A phenylalanine in a loop near the C-terminus marks this site on a bacterial cupin type-1 domain-containing protein. It shares the surface with leucines, prolines and several glutamates, so a binder meets both nonpolar patches and negative charge.

The target sequence is: MKNIVCENEVEVQHLPGRDLQWLFTPEQNVSEAFSMNVVVIKPGCTVTPAHSHPEKEEVIYIVDGSGKTYINGYIYDVCKGTAVLFPKKSIHMLRNTGEVDMKVVCFFTPQATLADYEFHEQVVFPE

The starting design, a helical minibinder of 65 residues, is: GSNWRRIERNLRKIRRMSKENRESVVGMYKYAIRKAQKAFKKGIIRKFDATEADYERFAEEIRKM

Computed backbone of the complex, before any changes:
Amino acid sequence: MKNIVCENEVEVQHLPGRDLQWLFTPEQNVSEAFSMNVVVIKPGCTVTPAHSHPEKEEVIYIVDGSGKTYINGYIYDVCKGTAVLFPKKSIHMLRNTGEVDMKVVCFFTPQATLADYEFHEQVVFPE
Amino acid sequence: GSNWRRIERNLRKIRRMSKENRESVVGMYKYAIRKAQKAFKKGIIRKFDATEADYERFAEEIRKM
Repeated sequence: MKNIVCENEVEVQHLPGRDLQWLFTPEQNVSEAFSMNVVVIKPGCTVTPAHSHPEKEEVIYIVDGSGKTYINGYIYDVCKGTAVLFPKKSIHMLRNTGEVDMKVVCFFTPQATLADYEFHEQVVFPE
Repeated sequence: GSNWRRIERNLRKIRRMSKENRESVVGMYKYAIRKAQKAFKKGIIRKFDATEADYERFAEEIRKM
């Protein structure tokens, strides 16, 4: 069991427009209550497709950078120090509208699972 | 419980996604499947939303994409 995780020692997933690192996941058998990752979104990029978590709440905290988040039809500006709650079933996206990387810490409760995604590809940020 | 039906529904949706969206979701799922398979080999099965056999089927379908 590992109670302390340094992100620079965690495998980076290179996805379109973003990098993702899972810090706490079920296979580590450390936490039963939540999952946690770090996302770095490149300038001008959006986390796509839009999705929702039918069984989970997600909280994100913007560590650095700025942009916009979409929550169930409403768009909000976000920046360093902003916390965002995505309630269960909310359709959401996050876009980096700045000139530097947007670093985000993400928490899921209960723990993230593969089945607890619904994809809403038709939902996009306005141009 | 079995969330396999939702996973199968998502697989059908992924096949029809744009290239960028499909790459995003497939990449995320490939990583998650690899970690789940490792956990199953260690006997860590709590909090997984499907059986080991279901994950093997899922892995095979993702591999085809």

Every statement about binding here is a prediction drawn from a modelled interface, with structures and outcomes alike computed rather than measured.

At the start, the binder's second helix lays Val25, Met28 and Tyr29 across a patch formed by target Pro49, Leu114, Tyr117 and that phenylalanine, Phe119. Binder Asn21 and Ser24 add hydrogen bonds, while the first helix meets the target from Ala115 to Phe119. All changes are made in the binder. Each mutant is built from and compared with the reference, meaning the best design so far.

With p.Phe58Ile, predicted binding is essentially unchanged. Phe58, in the fourth helix, rests against target Leu114, whereas the smaller isoleucine finds no lasting partner on the target. That aromatic contact appears dispensable, and the starting design remains the reference.

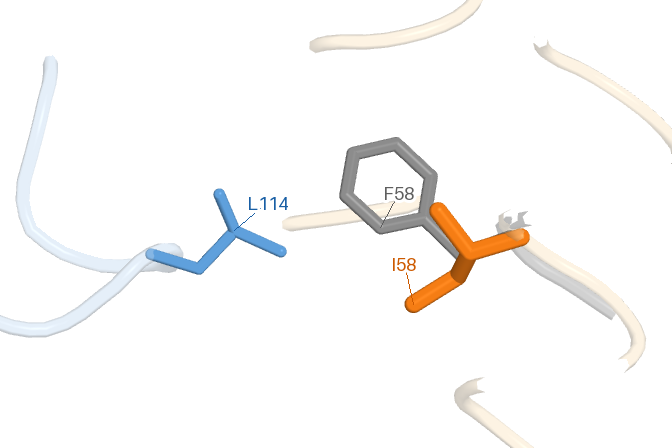
The change p.Phe58Ile beside target Leu114, with the old side chain gray, the new one orange and target residues blue. Only one of the repeated predictions is pictured each time, with dashes for its possible hydrogen bonds; the discussion ignores those that don't recur across predictions.

The change p.Glu23Asp is predicted to be harmless, though it brings no gain and is not kept. Either acid at this second-helix position only grazes target Pro16, so shortening the side chain probably has little to disturb.

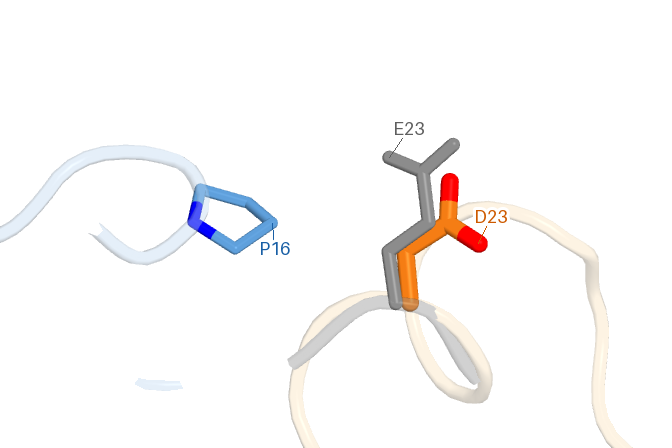
The change p.Glu23Asp near target Pro16.

Combining p.Glu23Trp, p.Tyr31Arg, p.Lys35Asn and p.Lys47Asn decreases predicted affinity. Trp23 now lies against target Pro16, Arg31 forms a salt bridge with target Glu11, and Asn47 hydrogen-bonds to target Gln111 and the Glu32 backbone. However, the tyrosine's contact with target Trp22 disappears, and Asn35 hardly reaches target Glu27. Lost packing may outweigh the new contacts, but no single change can be blamed.

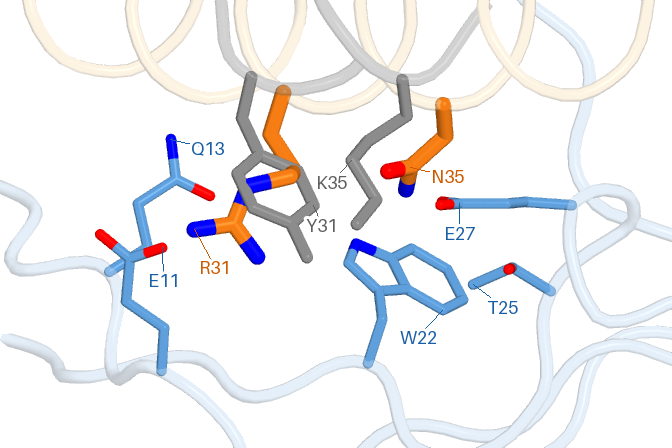
The changes p.Tyr31Arg and p.Lys35Asn with target Glu11, Gln13, Trp22, Thr25 and Glu27.

With p.Asn10Tyr, predicted binding is improved, and this mutant becomes the reference. The local contacts do not explain it: Asn10, in the first helix, hydrogen-bonds to the backbone of target Tyr117 and leans on Phe119, while the tyrosine merely brushes Phe119. The whole binder shifts, however. Its Asn3 and Arg6 lose their target contacts, and its Met28 settles against target Leu15, Leu114 and Phe119. The gain plausibly comes from this fuller nonpolar packing, and comparisons now start from the shifted pose.

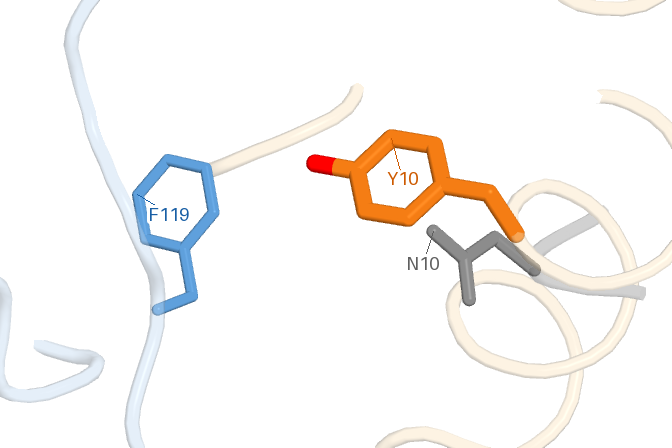
The change p.Asn10Tyr near target Phe119, with the old binder laid onto the new pose.

The change p.Ala39Leu is predicted to be harmful. In the third helix, Ala39 touches target Pro26 and makes a backbone hydrogen bond to target Glu27. Leucine keeps the proline contact but loses the bond, perhaps because its bulk holds the main chain away.

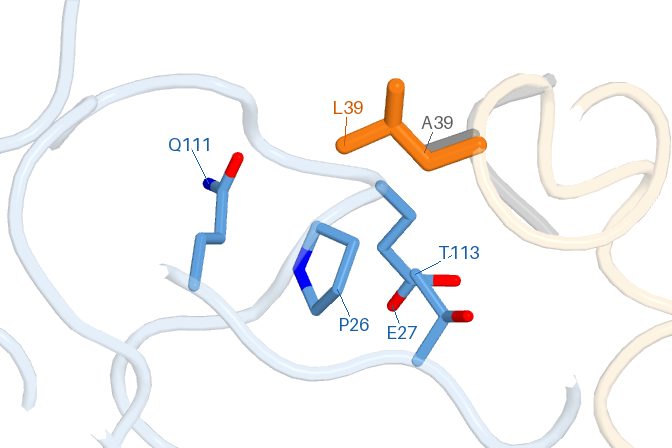
The change p.Ala39Leu among target Pro26, Glu27, Gln111 and Thr113.

After p.Tyr31Trp, predicted affinity stays about the same. The larger ring, in the second helix, remains against target Gln13 and trades contact with Glu11 for contact with Trp22. This looks like an even exchange, and the reference keeps its tyrosine.

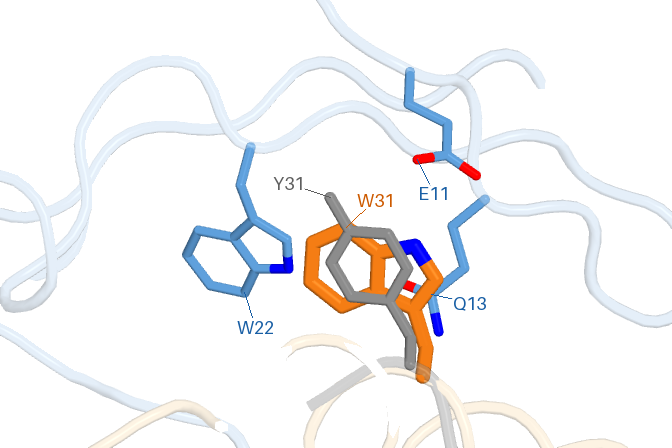
The change p.Tyr31Trp with target Glu11, Gln13 and Trp22.

Reversing a charge with p.Glu8Arg leaves predicted binding effectively unchanged. Neither side chain at this first-helix position engages the target steadily, which probably explains the indifference. The change is not carried forward.

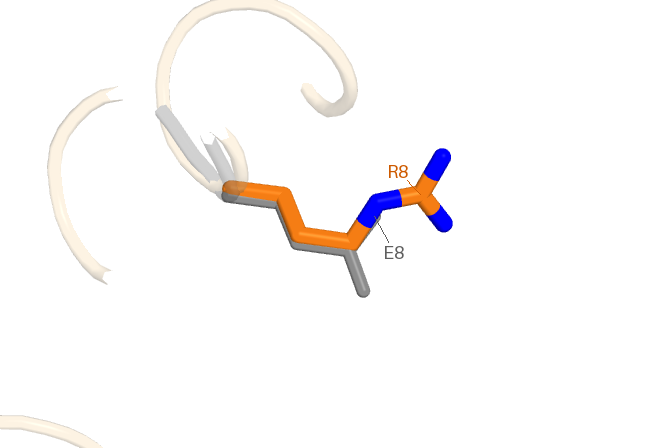
The change p.Glu8Arg, with no target residue close enough to be drawn.

Together, p.Ser24Glu, p.Arg34Glu, p.Gln37Ala and p.Lys47Asn decrease predicted affinity sharply. The small Ser24 hydrogen-bonds to target Arg18 and the Thr48 backbone. Glutamate pairs with Arg18 and bonds to the backbone of target Gly17, but gives up Thr48. Meanwhile the salt bridges from binder Arg34 to target Glu11 and from binder Lys47 to target Glu118 vanish, and Ala37 scarcely reaches target Glu27. A poorer charge match with this acidic surface is a likely contributor.

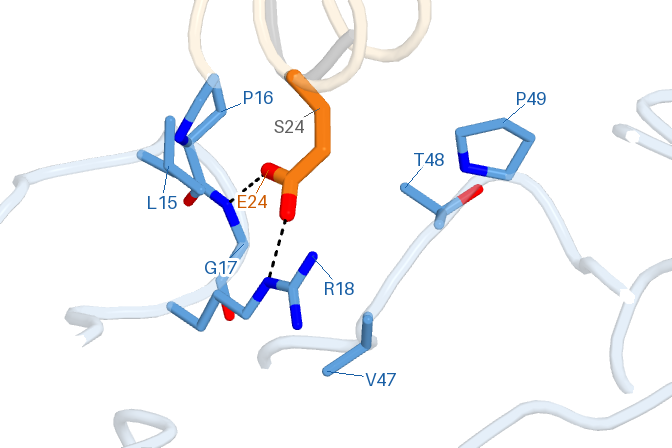
The change p.Ser24Glu with target Leu15, Pro16, Gly17, Arg18 and Thr48.

In the mutant carrying p.Asn21Arg, p.Met28Leu, p.Gln37Asn and p.Lys38Arg, predicted binding is greatly reduced. No reliable bound arrangement emerges, so there are no new contacts to read. In the reference, Asn21 hydrogen-bonds to target Thr48 and Glu121, Met28 sits among target Leu15, Leu20, Leu114 and Phe119, and Gln37 and Lys38 meet target Glu27. Disturbing any of these could matter.

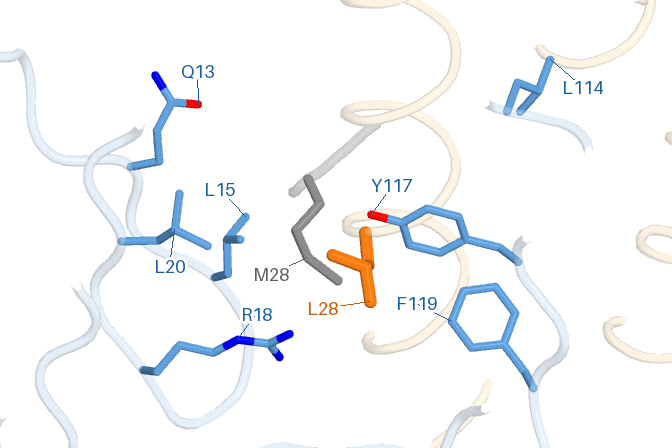
The change p.Met28Leu with target Leu15, Leu20, Leu114, Tyr117 and Phe119.

The set p.Asn21Lys, p.Met28Asn, p.Arg34Lys and p.Ala39Arg is predicted to be very harmful. Asn28 gains a hydrogen bond to target Gln13 but lacks methionine's reach to target Leu20 and Phe119, and a polar amide is generally costly among nonpolar groups. Lys21 loses the hydrogen bond to target Thr48, and Lys34, although still positive, does not hold target Glu11. Arg39 adds a bond to target Gln111, which apparently cannot offset the combined losses.

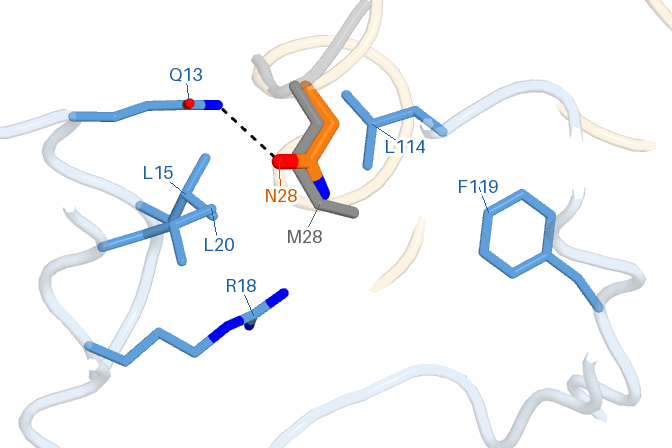
The change p.Met28Asn with target Gln13, Leu15, Leu20, Leu114 and Phe119.

With p.Gly27Trp, predicted affinity decreases. This second-helix glycine only skims target Gln13 and Leu15, whereas tryptophan presses against Leu15. The added contact does not explain the decline, although so large a ring may be awkward to accommodate.

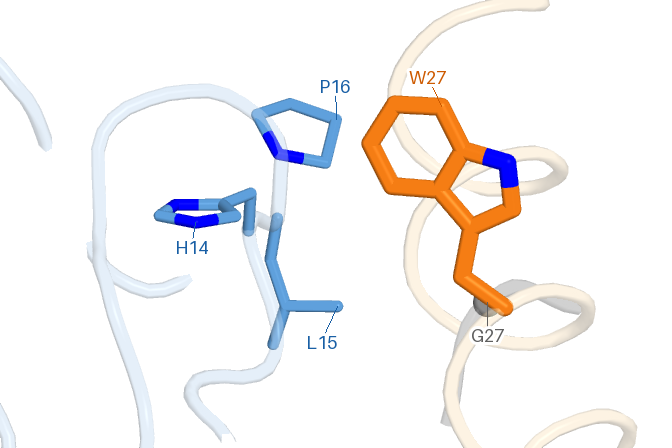
The change p.Gly27Trp beside target His14, Leu15 and Pro16.

The change p.Ile44Val is predicted to be about neutral. Ile44, in the third helix, rests on target Ala115, and valine, one carbon smaller, nearly loses touch. The contact seems to contribute little, and the reference retains isoleucine.

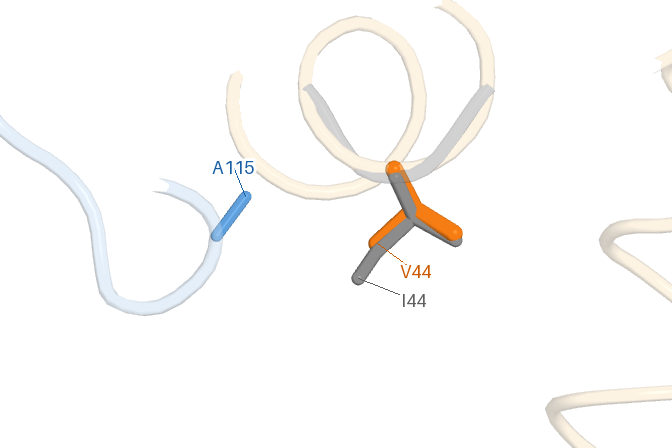
The change p.Ile44Val near target Ala115.

When p.Met17Ser, p.Glu23Val, p.Tyr29Phe and p.Tyr31Lys come together, predicted affinity decreases steeply. The binder can no longer be placed with confidence. In the reference, Met17 lies against target Glu121, Tyr29 against target Leu114 and Tyr31 against target Glu11 and Gln13, while Glu23 is peripheral. Altering several packing residues at once may be too much, but their effects cannot be separated.

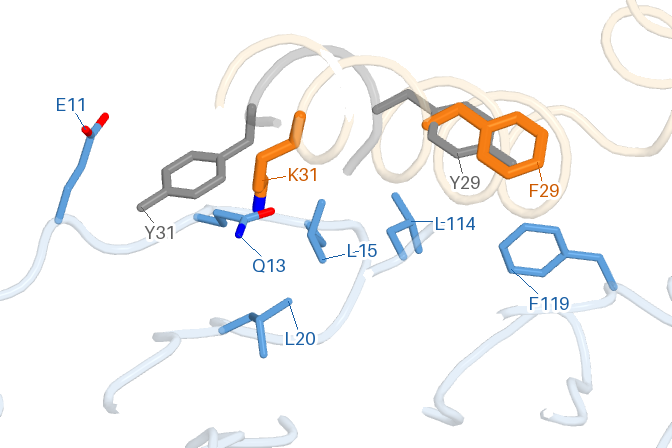
The changes p.Tyr31Lys and p.Tyr29Phe, laid onto the earlier design's pose, with target Glu11, Gln13, Leu114 and Phe119.

For p.Asn21Lys, p.Ser24Glu, p.Tyr31Phe and p.Ile44Leu, predicted binding is strongly reduced. Here too the bound position is uncertain. The changes at binder positions 31 and 44 are chemically mild, while the others put long, charged side chains where short ones hydrogen-bond to target Thr48. That makes positions 21 and 24 reasonable suspects, though this mutant isolates neither.

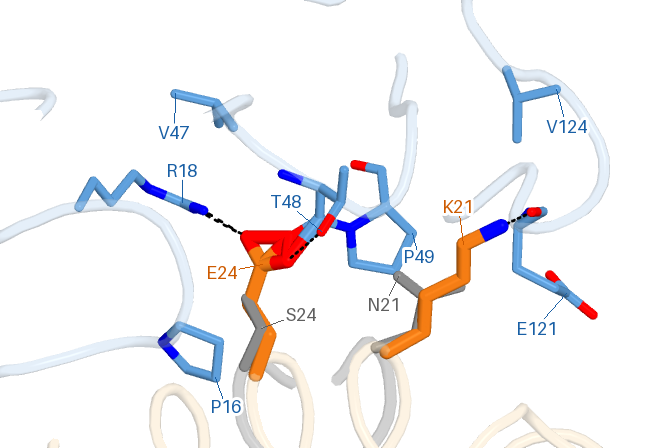
The changes p.Ser24Glu and p.Asn21Lys with target Pro16, Arg18, Thr48, Pro49 and Glu121.

On its own, p.Asn21Arg is predicted to be harmful. Arginine lies along target Thr48, Pro49 and Glu121, but replaces asparagine's hydrogen bonds to Thr48 and Glu121 with a bond to the Glu121 backbone. Binder Ser18 also loses its backbone bond to that glutamate, although binder Lys13 gains a salt bridge to it. A long side chain seems to fit poorly here despite its complementary charge. The decline is smaller than in the earlier combination containing p.Asn21Arg, suggesting that the accompanying changes carry a cost too.

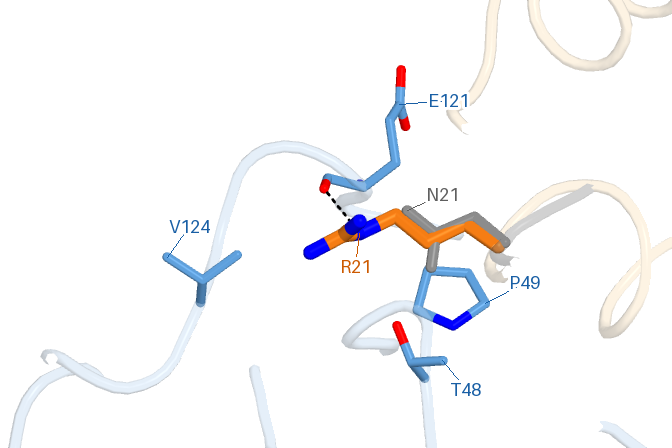
The change p.Asn21Arg with target Thr48, Pro49, Glu121 and Val124.

Combining p.Trp4Phe, p.Tyr10Glu, p.Asn21Ser and p.Ala36Glu increases predicted affinity, and all four pass into the new reference. Binder positions 4 and 36 have no persistent target contact before or after, and Glu10, like the tyrosine, only grazes target Phe119. Ser21 keeps the contact with target Pro49 without asparagine's hydrogen bonds, so those bonds are evidently not essential. Elsewhere, binder Met17 and Tyr29 now reach target Phe119. A smaller residue at position 21 might allow that closer packing, but the credit belongs to the set.

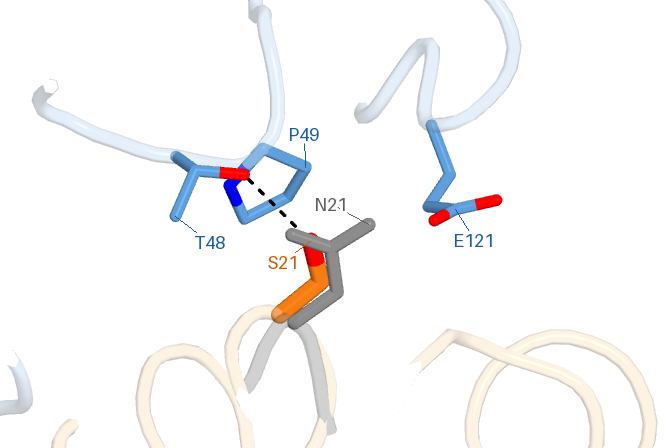
The change p.Asn21Ser with target Thr48, Pro49 and Glu121.

With p.Val25Arg, predicted binding is severely reduced. Val25 sits against target Pro49 and Phe119, and with arginine there the model finds no dependable way to seat the binder. A long, charged side chain probably cannot fit where a compact nonpolar one meets these rings.

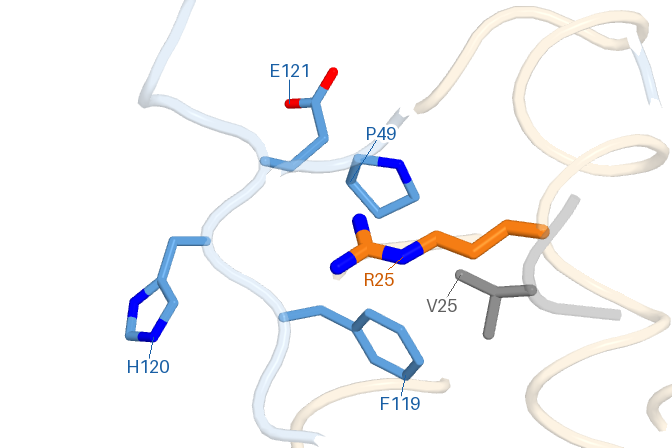
The change p.Val25Arg, laid onto the earlier design's pose, with target Pro49, Phe119, His120 and Glu121.

The change p.Gly27Ala leaves predicted affinity about level and is not kept. Like glycine, alanine makes only glancing contact with target Gln13 and Leu15. Taken with the tryptophan mutant, this suggests that the position accepts a methyl group more readily than a bulky ring.

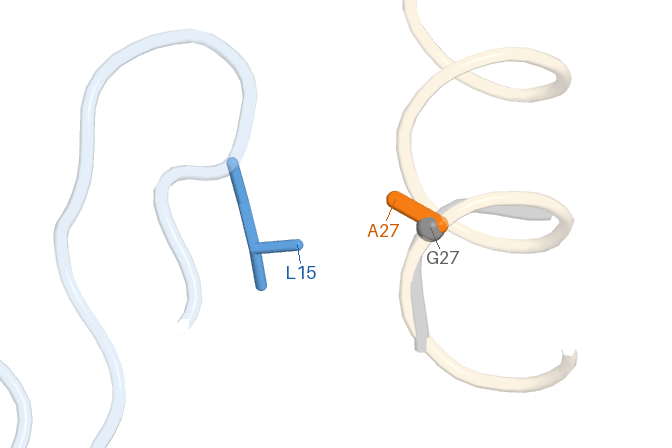
The change p.Gly27Ala beside target Leu15.

The best design overall carries p.Trp4Phe, p.Asn10Glu (by way of tyrosine), p.Asn21Ser and p.Ala36Glu. Its predicted binding is greatly improved over the start, and its interface is modelled with confidence.

Its sequence is: GSNFRRIERELRKIRRMSKESRESVVGMYKYAIRKEQKAFKKGIIRKFDATEADYERFAEEIRKM

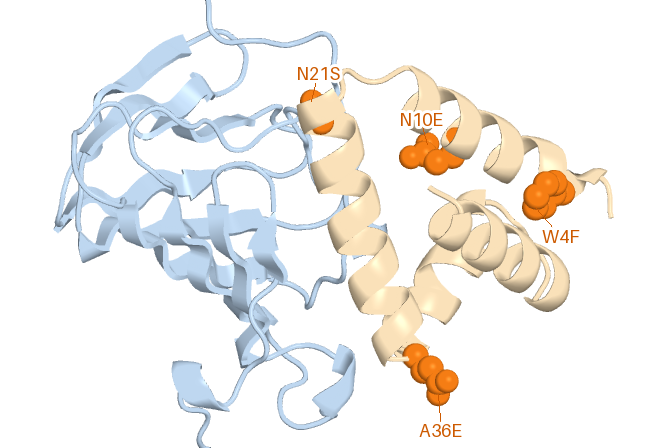
The whole final complex, with the target pale blue, the binder pale orange and side chains that differ from the start as orange spheres.

Against this target, the predictions favor a second helix that presents a nonpolar face to Phe119 and its neighbours. On the binder, that means a compact Val25 against target Pro49 and Phe119, a flexible Met28 reaching target Leu15, Leu20, Leu114 and Phe119, and Tyr29 and the loop residue Met17 closing around the same phenylalanine. Short polar side chains are favored at binder positions 21 and 24, although the evidence for serine at either comes only from combined changes. Small residues suit positions 27 and 39, and either tyrosine or tryptophan serves at 31.

Around this core, the best model pairs binder Arg34 and Lys35 with target Glu11 and binder Lys47 with target Glu118, while the third helix offers backbone hydrogen bonds to target Glu27. Binder positions 8, 23, 44 and 58 tolerate the single changes tried. The predictions argue most clearly against arginine at 25, and also against arginine at 21, tryptophan at 27 and leucine at 39. More tentatively, they disfavor a polar residue at 28 and the loss of positive charges facing the target's glutamates.